# Changing an antibody's interface with the Src-like-adapter SH2 domain

The starting design was an antibody Fv modelled against the SH2 domain of human Src-like-adapter, with loops from both variable domains resting across the target's strands and the loops around them. The structures and outcomes here were all computed, so every effect on binding should be read as a prediction.

Target sequence: WLFEGLGRDKAEELLQLPDTKVGSFMIRESETKKGFYSLSVRHRQVKHYRIFRLPNNWYYISPRLTFQCLEDLVNHYSEVADGLCCVLTTPC

Starting design: VH: QITLKESGPTLVKPTQTLTLTCTVSGFSLTDFDVHWIRQPPGKALEWLGVILTRGITFYNAAFMSRLTITKDNSKNQVVLTMNNMDPVDTATYYCARTLEFEFALAYWGQGTLVTVSS VL: DIQMTQSPSSLSASVGDRVTITCKASQDIDYDLAWYQQKPGKAPKLLIYDADKLQTGVPDRFSGSGYGTDFTFTISSLQPEDIATYFCQQYTELPFTFGQGTKLEIK

Computed backbone of the complex, before any changes:
Amino acid sequence: WLFEGLGRDKAEELLQLPDTKVGSFMIRESETKKGFYSLSVRHRQVKHYRIFRLPNNWYYISPRLTFQCLEDLVNHYSEVADGLCCVLTTPC
Amino acid sequence: QITLKESGPTLVKPTQTLTLTCTVSGFSLTDFDVHWIRQPPGKALEWLGVILTRGITFYNAAFMSRLTITKDNSKNQVVLTMNNMDPVDTATYYCARTLEFEFALAYWGQGTLVTVSS
Amino acid sequence: DIQMTQSPSSLSASVGDRVTITCKASQDIDYDLAWYQQKPGKAPKLLIYDADKLQTGVPDRFSGSGYGTDFTFTISSLQPEDIATYFCQQYTELPFTFGQGTKLEIK
């Protein structure tokens, strides 16, 4: 599910392909700033969420919950939407 | 309605410890981080630190040795403590909260001016 | 730390003018830039976030653009109530850092 150097426009193109489902998603590394990530998710349209990286290298999307790594973030939101537009279902 | 309000002394002598309280309403401290920012008169804003929902803190390195942020979720209060105040610390102090899912500071307290002088 | 540099530091314009303020980041901050308005004696007010998104309740004469290190804030038609200091802020990483501000006056 991790894509390096992929921008918002390309993410939207890939997540809108005919065989993608609701909850299809990817983690994108910023094109211009290495080590910085976003989550892109297909619902009715593609939604983008910035993944904030804390000084201790923990991550979060919502202030309510921080994650030690990207895998834990993906696992959490694959089990419950927890404020996202939908549950993460299928890696793109 | 989301509000934040800073309270505490407006005059502090050099070397004394400043304690400011941010009282929040319209949201829970278990759901959002609270940031402290200051603005010296006529100067740029300076970010001081943040307390996360679970109580972990991060501080601006320039202030880290004399800055402590704590909170009491049940009282809706976040407390800033800054030791060894100096006249250069004269500023308006703000607490602020981000948007959900975006990290821009959307909600600010009115600010409190703290003057450090003999 | 990421340094934010604004230009110009002050600006004088007439009602109805198009006003442009620029902000440069010392490092790539992607889209993680906000613009604030601050009137004398008041707290900052968020106008723009994510470089180009208008905060709820902000008039559409305000806009932002940019990506990476170079960002622009525009008032399409200056109004008398727009007298304020404007500043940018990066939020890609802690510590959050702010531009020094642009003081806007009306002729």

Residues are numbered sequentially along each chain, without an antibody numbering scheme. Binder residues carry the label VH or VL, and all others belong to the target.

At the centre, VH Phe103 lay against the target's strand residues Arg50, Phe52 and Tyr60, while VH Phe101 nestled among Tyr49, Ile61, Ser62, Gly83 and Leu84. VH Asp33 hydrogen-bonded to Tyr60, VH Thr53 met Pro63, and VH Glu100 paired with Arg64. VH Leu52 and VH Phe58 covered Leu54. The light chain offered acidic side chains to the target's Arg8, Lys33 and Arg50, and rested VL Leu94 and VL Phe96 on Phe52.

Each round applied its changes to the best design so far, called the reference, and was compared with it.

## Round 1: VH R54K, I56E and F103Q; VL Y91D

Together, these four changes increased predicted affinity, and the design became the reference. In CDR-L3, VL Tyr91 had only grazed target Phe52, whereas aspartate formed a salt bridge and a backbone hydrogen bond with Arg50. In CDR-H3, VH Gln103 kept the phenylalanine's packing partners and added a hydrogen bond to Tyr60.

In CDR-H2, VH Glu56 hydrogen-bonded to target Asn56, where isoleucine had made no lasting contact, and VH Lys54 stayed peripheral. The VH Glu100 salt bridge and a bond from VL Gln27 to Lys33 were lost. The new polar contacts plausibly outweighed those losses, but no single change could be credited.

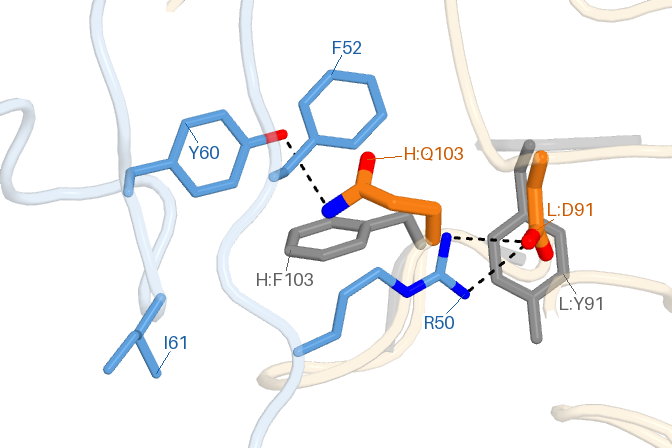
VH F103Q and VL Y91D beside target Arg50, Phe52 and Tyr60, with old side chains in gray, new ones in orange and target residues in blue. The close-ups each come from a single predicted structure, whose polar contacts are dashed; a bond that most other predictions lack is treated as absent in the text.

## Round 2: VL D91Q

Predicted affinity held about steady with VL D91Q, so the reference stayed. Glutamine gave up both bonds to target Arg50 and merely brushed Phe52. Meanwhile, VL Asp30 formed a salt bridge to Arg50, and VH Glu100 engaged Ser62 and Arg64. These contacts may have compensated, suggesting that another nearby acid could serve the same arginine.

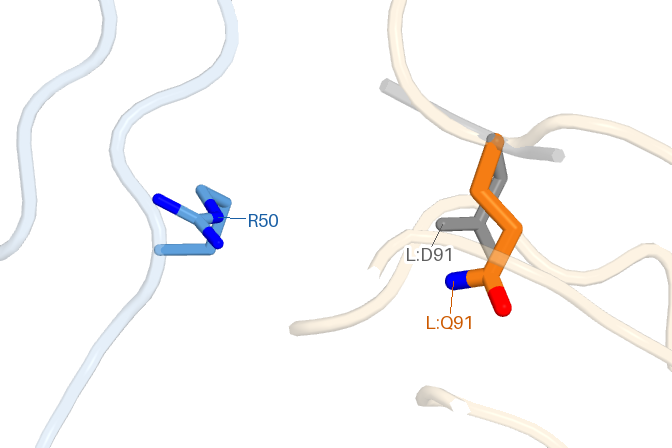
VL D91Q next to target Arg50.

## Round 3: VH F101H and Q103W; VL D28H and D30N

This combination decreased predicted affinity sharply and was dropped. VH Phe101 had packed against target Tyr49, Ile61 and Gly83, but the smaller, more polar histidine made only glancing contacts. VH Trp103 retained Phe52 and Tyr60 while losing Arg50. In CDR-L1, VL His28 kept its hold on Thr32 but lost a backbone bond to Lys33, and VL Asn30 preserved a bond to Ser30. The reduced CDR-H3 packing seemed the likeliest cause, though it was not tested alone.

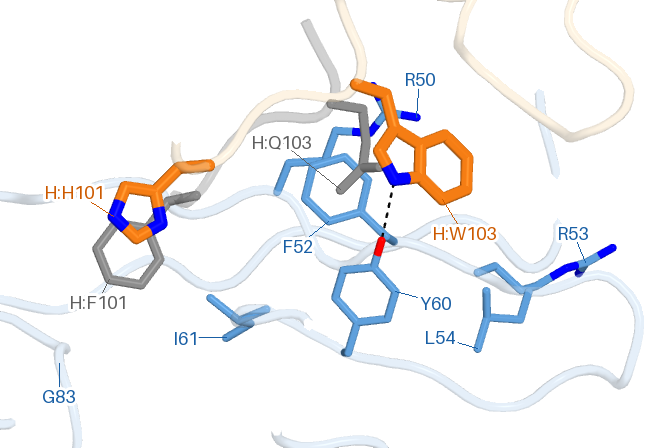
VH Q103W and F101H among target Arg50, Phe52, Tyr60, Ile61 and Gly83.

## Round 4: VH T53Y; VL Q27Y, D28V and D91M

A large decrease in predicted affinity followed these changes, and none was kept. The modelled complex was too uncertain for new contacts to be read. In the reference, VH Thr53 had bonded to the backbone of target Pro63, VL Asp28 to Thr32 and Lys33, and VL Asp91 to Arg50, while VL Gln27 hardly reached Lys33. Removing several polar groups while placing a bulky ring near Pro63 may have been too disruptive.

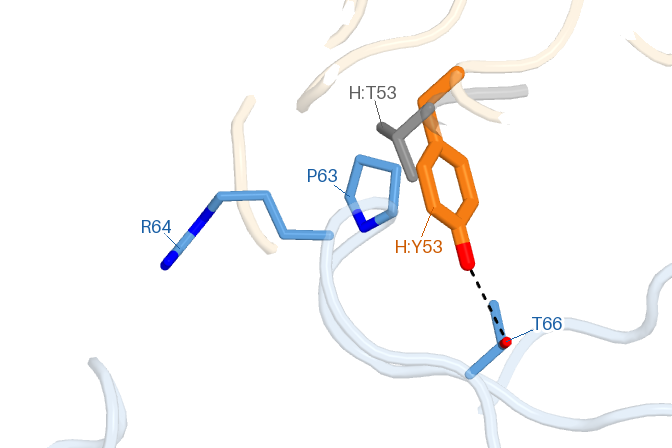
VH T53Y near target Pro63, Arg64 and Thr66.

## Round 5: VH T53V and Q103F

VH T53V and Q103F increased predicted affinity slightly, giving a new reference. Valine resembles threonine in shape but lacks its hydroxyl, so VH Val53 lost the hydrogen bond to target Pro63 while packing against both Pro63 and Arg64. The restored VH Phe103 covered Arg50, Phe52 and Tyr60 without glutamine's hydrogen bond, and VH Phe101 regained Leu84. Better nonpolar packing apparently repaid the lost bonds, although the two contributions could not be separated.

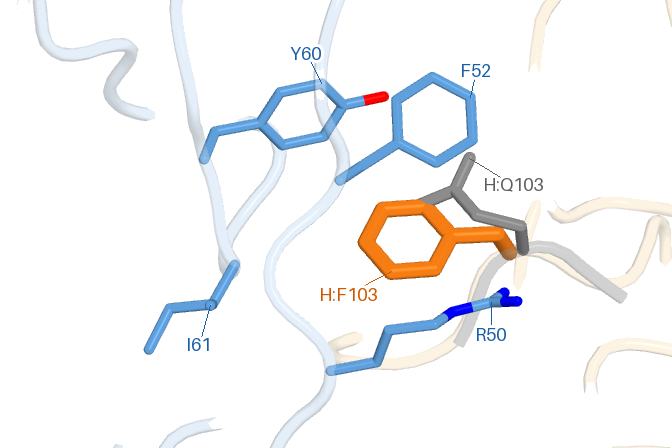
VH Q103F against target Arg50, Phe52, Tyr60 and Ile61.

## Round 6: VH F103Q; VL D32N

With VH F103Q and VL D32N, predicted affinity was essentially unchanged, and the reference was retained. VH Gln103 again kept the central packing and bonded to target Tyr60, but VH Asp33 lost its own bond to that tyrosine. VL Asn32 remained against Arg50, replacing a salt bridge with a hydrogen bond. The result looked like a roughly even exchange of polar contacts.

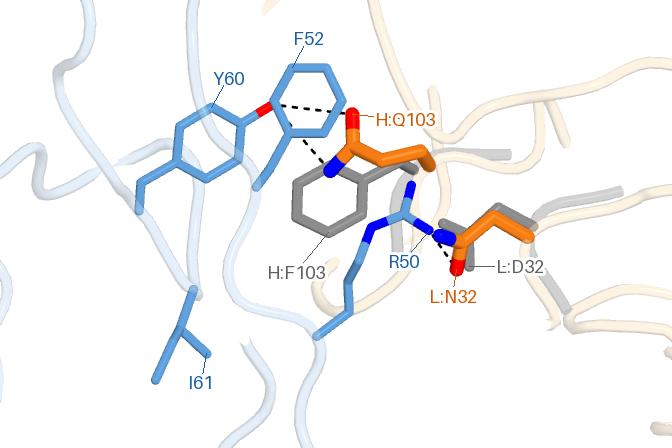
VH F103Q and VL D32N with target Arg50, Phe52, Tyr60 and Ile61.

## Round 7: VH D33N and E56I; VL K53T and T92D

These changes left predicted affinity about level and were not carried forward. VL Asp92 added a salt bridge to target Lys33, which threonine had simply leaned on, and VL Thr53 removed a positive charge from near Arg8. Against that, VH Asn33 lost the hydrogen bond to Tyr60, and VH Ile56 lost the one to Asn56. Improved charge matching on VL may have been cancelled by the losses on VH.

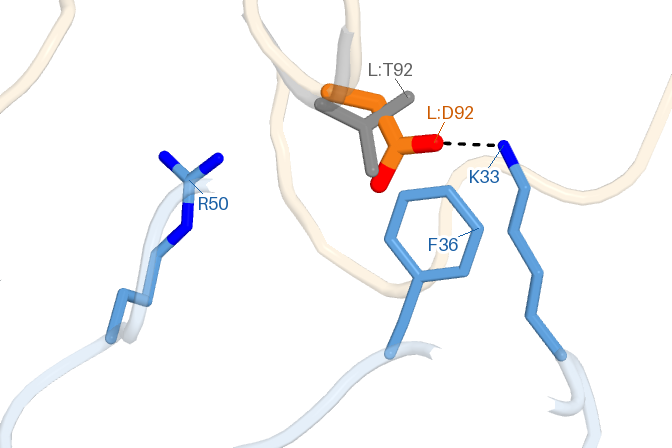
VL T92D near target Lys33, Phe36 and Arg50.

## Round 8: VH K54A; VL T92H

Pairing VH K54A with VL T92H made little difference to predicted affinity, so the reference stood. VH Lys54 had only skimmed target Arg64 and Leu65, leaving little to lose when alanine fell short of them. At VL position 92, histidine packed against Phe36 in place of threonine's contact with Lys33. Both sites appeared fairly tolerant.

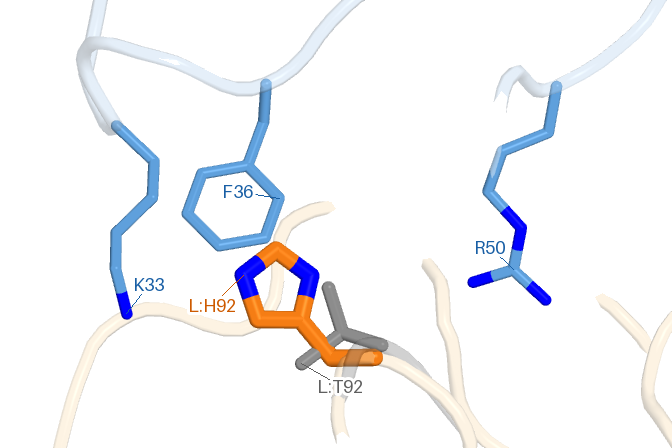
VL T92H beside target Lys33, Phe36 and Arg50.

## Round 9: VH V53E; VL D91Q

Predicted affinity decreased greatly with VH V53E and VL D91Q, and the pair was discarded. VH Glu53 touched target Arg64 without forming a salt bridge and no longer packed on Pro63. VH Asp33 also lost its bond to Tyr60, and VL Gln91 again let go of Arg50.

Because VL D91Q had been neutral in round 2, suspicion fell on placing a charge beside the nonpolar proline ring. That round had used a different reference, however, so the two changes might have been harmful in combination.

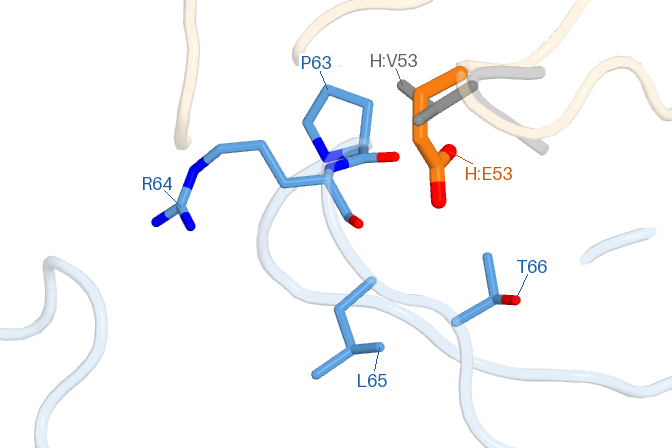
VH V53E alongside target Pro63, Arg64, Leu65 and Thr66.

## Round 10: VH F103L

On its own, VH F103L decreased predicted affinity, so phenylalanine stayed. Leucine still reached target Arg50 and Phe52 but missed Tyr60, and nearby VH Phe101 lost Ser62 and Leu84. A new salt bridge from VH Asp31 to Arg64 did not make up the difference. Since both phenylalanine and glutamine had spanned Arg50, Phe52 and Tyr60, reach and shape probably mattered more here than hydrophobicity alone.

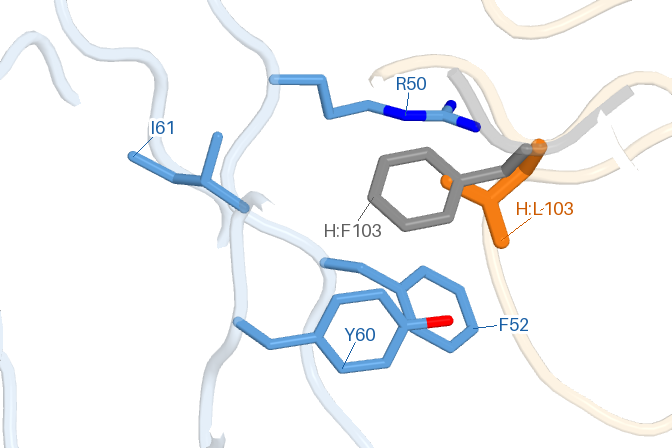
VH F103L against target Arg50, Phe52, Tyr60 and Ile61.

## Round 11: VH F58Y; VL D91Y, T92D and E93S

This set produced a steep decrease in predicted affinity and was left behind. VL Glu93 had paired with target Lys33 and packed against Phe36, but serine held neither. VL Tyr91 lost the bonds to Arg50, and VH Tyr58 gained a hydrogen bond to Asn56 while slipping off Leu54. VL Asp92 formed salt bridges to both Lys33 and Arg50, yet did not rescue the design. The placement of the acids and the packing around them may therefore have mattered as much as charge pairing itself.

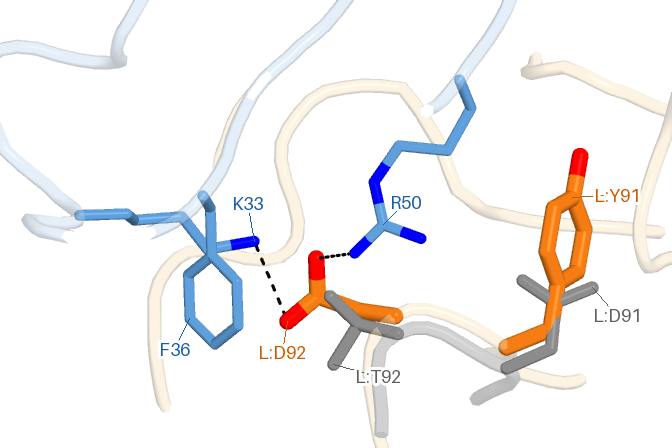
VL T92D and D91Y with target Lys33, Phe36 and Arg50.

## Round 12: VL D28H

VL D28H scarcely moved predicted affinity and was not adopted. Histidine preserved the hydrogen bond and packing with target Thr32 but lost the backbone bond to Lys33. Bonds from VH Glu56 to Asn56 and VL Asp30 to Ser30 also disappeared at no evident cost. A negative charge thus seemed unnecessary here, and this change became an unlikely sole explanation for round 3.

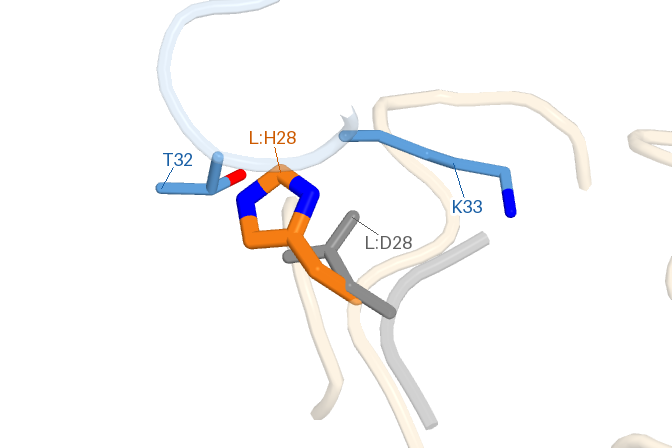
VL D28H next to target Thr32 and Lys33.

## Round 13: VH K54W, E100Q and F103V; VL D91Y

Predicted affinity decreased markedly after these changes, leaving the reference in place. No reliable binding geometry emerged. The changes removed the acids that had paired with target Arg64 and Arg50 from VH position 100 and VL position 91, shortened the central VH Phe103, and added bulk at peripheral VH position 54. Given leucine's result, valine was probably too short at VH position 103, but its share of the loss remained unknown.

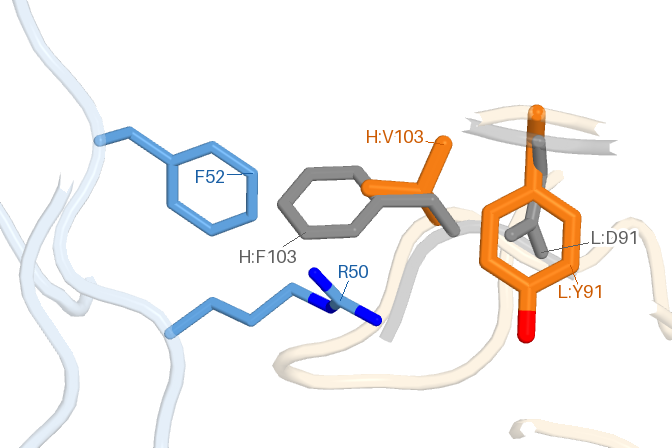
VH F103V and VL D91Y near target Arg50 and Phe52, with the old binder laid onto the new pose.

## Round 14: VH L52T; VL D50A, D91Q and E93K

These four changes decreased predicted affinity by a wide margin and were set aside. The binder could not be placed with confidence, so only the old contacts offered clues. VH Leu52 had covered target Leu54, VL Asp91 and VL Glu93 had paired with Arg50 and Lys33 respectively, and VL Asp50 had lightly touched Arg50. Removing three acids and adding a lysine plausibly spoiled the match to this basic surface.

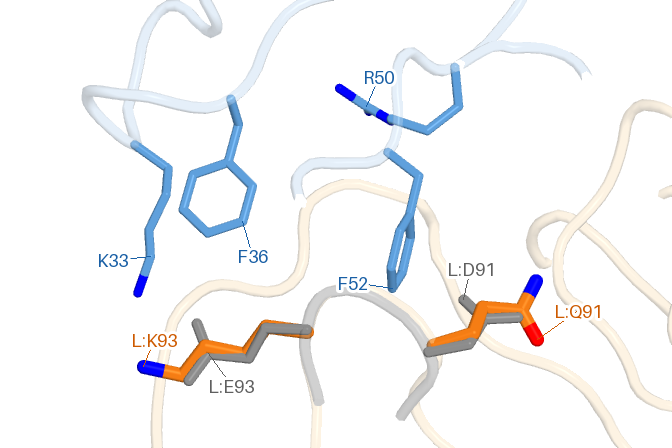
VL E93K and D91Q among target Lys33, Phe36, Arg50 and Phe52.

## Round 15: VH D33Y and F103W; VL D30T and L94V

The outcome of this combination was a large decrease in predicted affinity, and the reference was kept. Its modelled pose was not dependable. Previously, VH Asp33 had bonded to target Tyr60 and VL Asp30 to Ser30, while VL Leu94 had rested on Phe52 and Pro55. Enlarging both VH Asp33 and VH Phe103 might have crowded Tyr60, but there were no trustworthy contacts to confirm this.

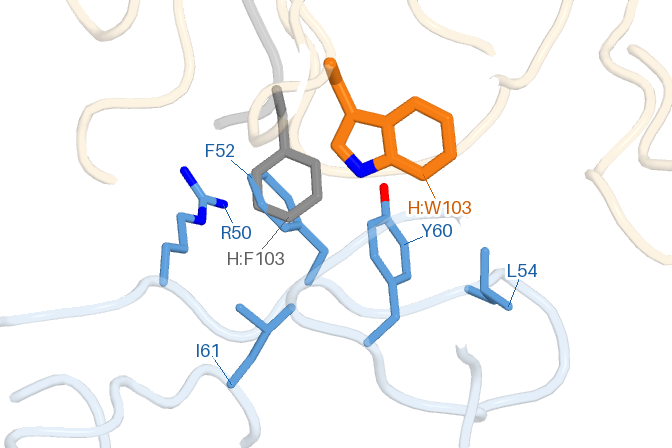
VH F103W near target Arg50, Phe52, Leu54 and Tyr60.

## Round 16: VH D33M, L52I, F58S and T98Y

Making these heavy-chain changes strongly decreased predicted affinity, and none was retained. Again, the binding arrangement was unresolved. Serine removed the VH Phe58 ring that had covered target Leu54, Pro55 and Asn56, and isoleucine reshaped VH Leu52, another partner of Leu54. Methionine removed the carboxylate that had bonded to Tyr60, while VH Thr98 had made no stable target contact. Lost packing around Leu54 was one plausible cause among several.

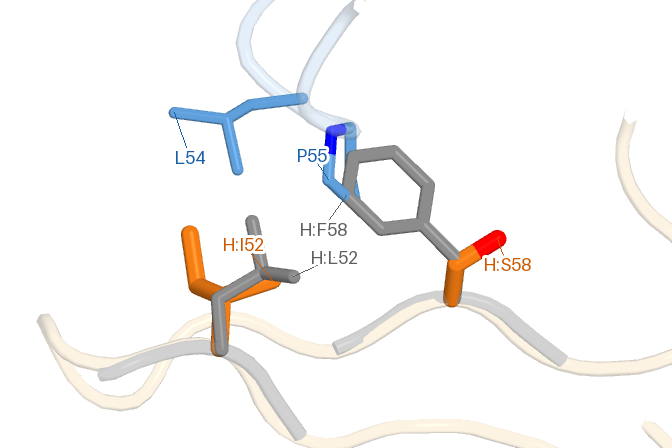
VH F58S and L52I beside target Leu54 and Pro55, with the old binder superimposed on the new pose.

## Round 17: VL T92S

A slight increase in predicted affinity came with VL T92S, which entered the reference. Threonine had packed against target Lys33, whereas serine hydrogen-bonded to it. Serine keeps the hydroxyl without threonine's methyl group, which may have let it turn more freely toward the lysine. As the only change, it could be credited with the small gain.

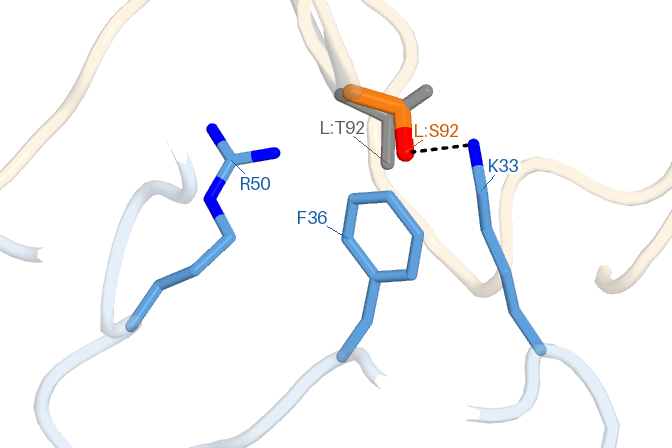
VL T92S with target Lys33, Phe36 and Arg50.

## The final design and what the target favors

The round 17 design was the best overall, with predicted affinity far above that of the start. It carried VH T53V, R54K and I56E, together with VL Y91D and T92S.

Final design: VH: QITLKESGPTLVKPTQTLTLTCTVSGFSLTDFDVHWIRQPPGKALEWLGVILVKGETFYNAAFMSRLTITKDNSKNQVVLTMNNMDPVDTATYYCARTLEFEFALAYWGQGTLVTVSS VL: DIQMTQSPSSLSASVGDRVTITCKASQDIDYDLAWYQQKPGKAPKLLIYDADKLQTGVPDRFSGSGYGTDFTFTISSLQPEDIATYFCQQDSELPFTFGQGTKLEIK

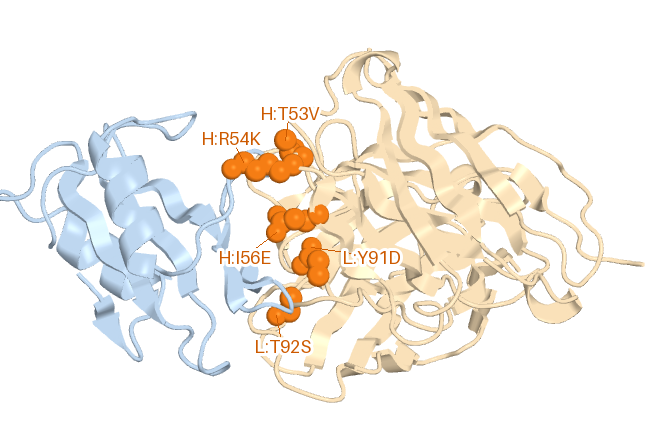
The whole final complex, with the target in pale blue, the binder in pale orange and side chains that differ from the start as orange spheres.

The predictions favored a well-packed CDR-H3. VH position 103 did best with a side chain spanning target Arg50, Phe52 and Tyr60, as phenylalanine and glutamine did, while VH Phe101 occupied the patch around Tyr49, Ile61 and Leu84. Around this centre, the better designs had a small, uncharged residue at VH position 53 against Pro63. They also kept VH Asp33 by Tyr60, VH Leu52 and VH Phe58 over Leu54, and VL Leu94 and VL Phe96 on Phe52, although none of these was tested alone.

On the light chain, the models favored acids facing target Arg50 and Lys33, supplied by VL Asp32, VL Asp50, VL Asp91 and VL Glu93, with a small hydrogen-bonding serine at VL position 92. Losing a single acid was sometimes tolerated, as were substitutions at VL position 28 and VH position 54.

The clearest thing to avoid was leucine at VH position 103. With less certainty, because the changes came in groups, the predictions also disfavored valine or tryptophan there, histidine at VH position 101, charge or bulk at VH position 53, loss of the ring at VH position 58, and removal of both VL Asp91 and VL Glu93.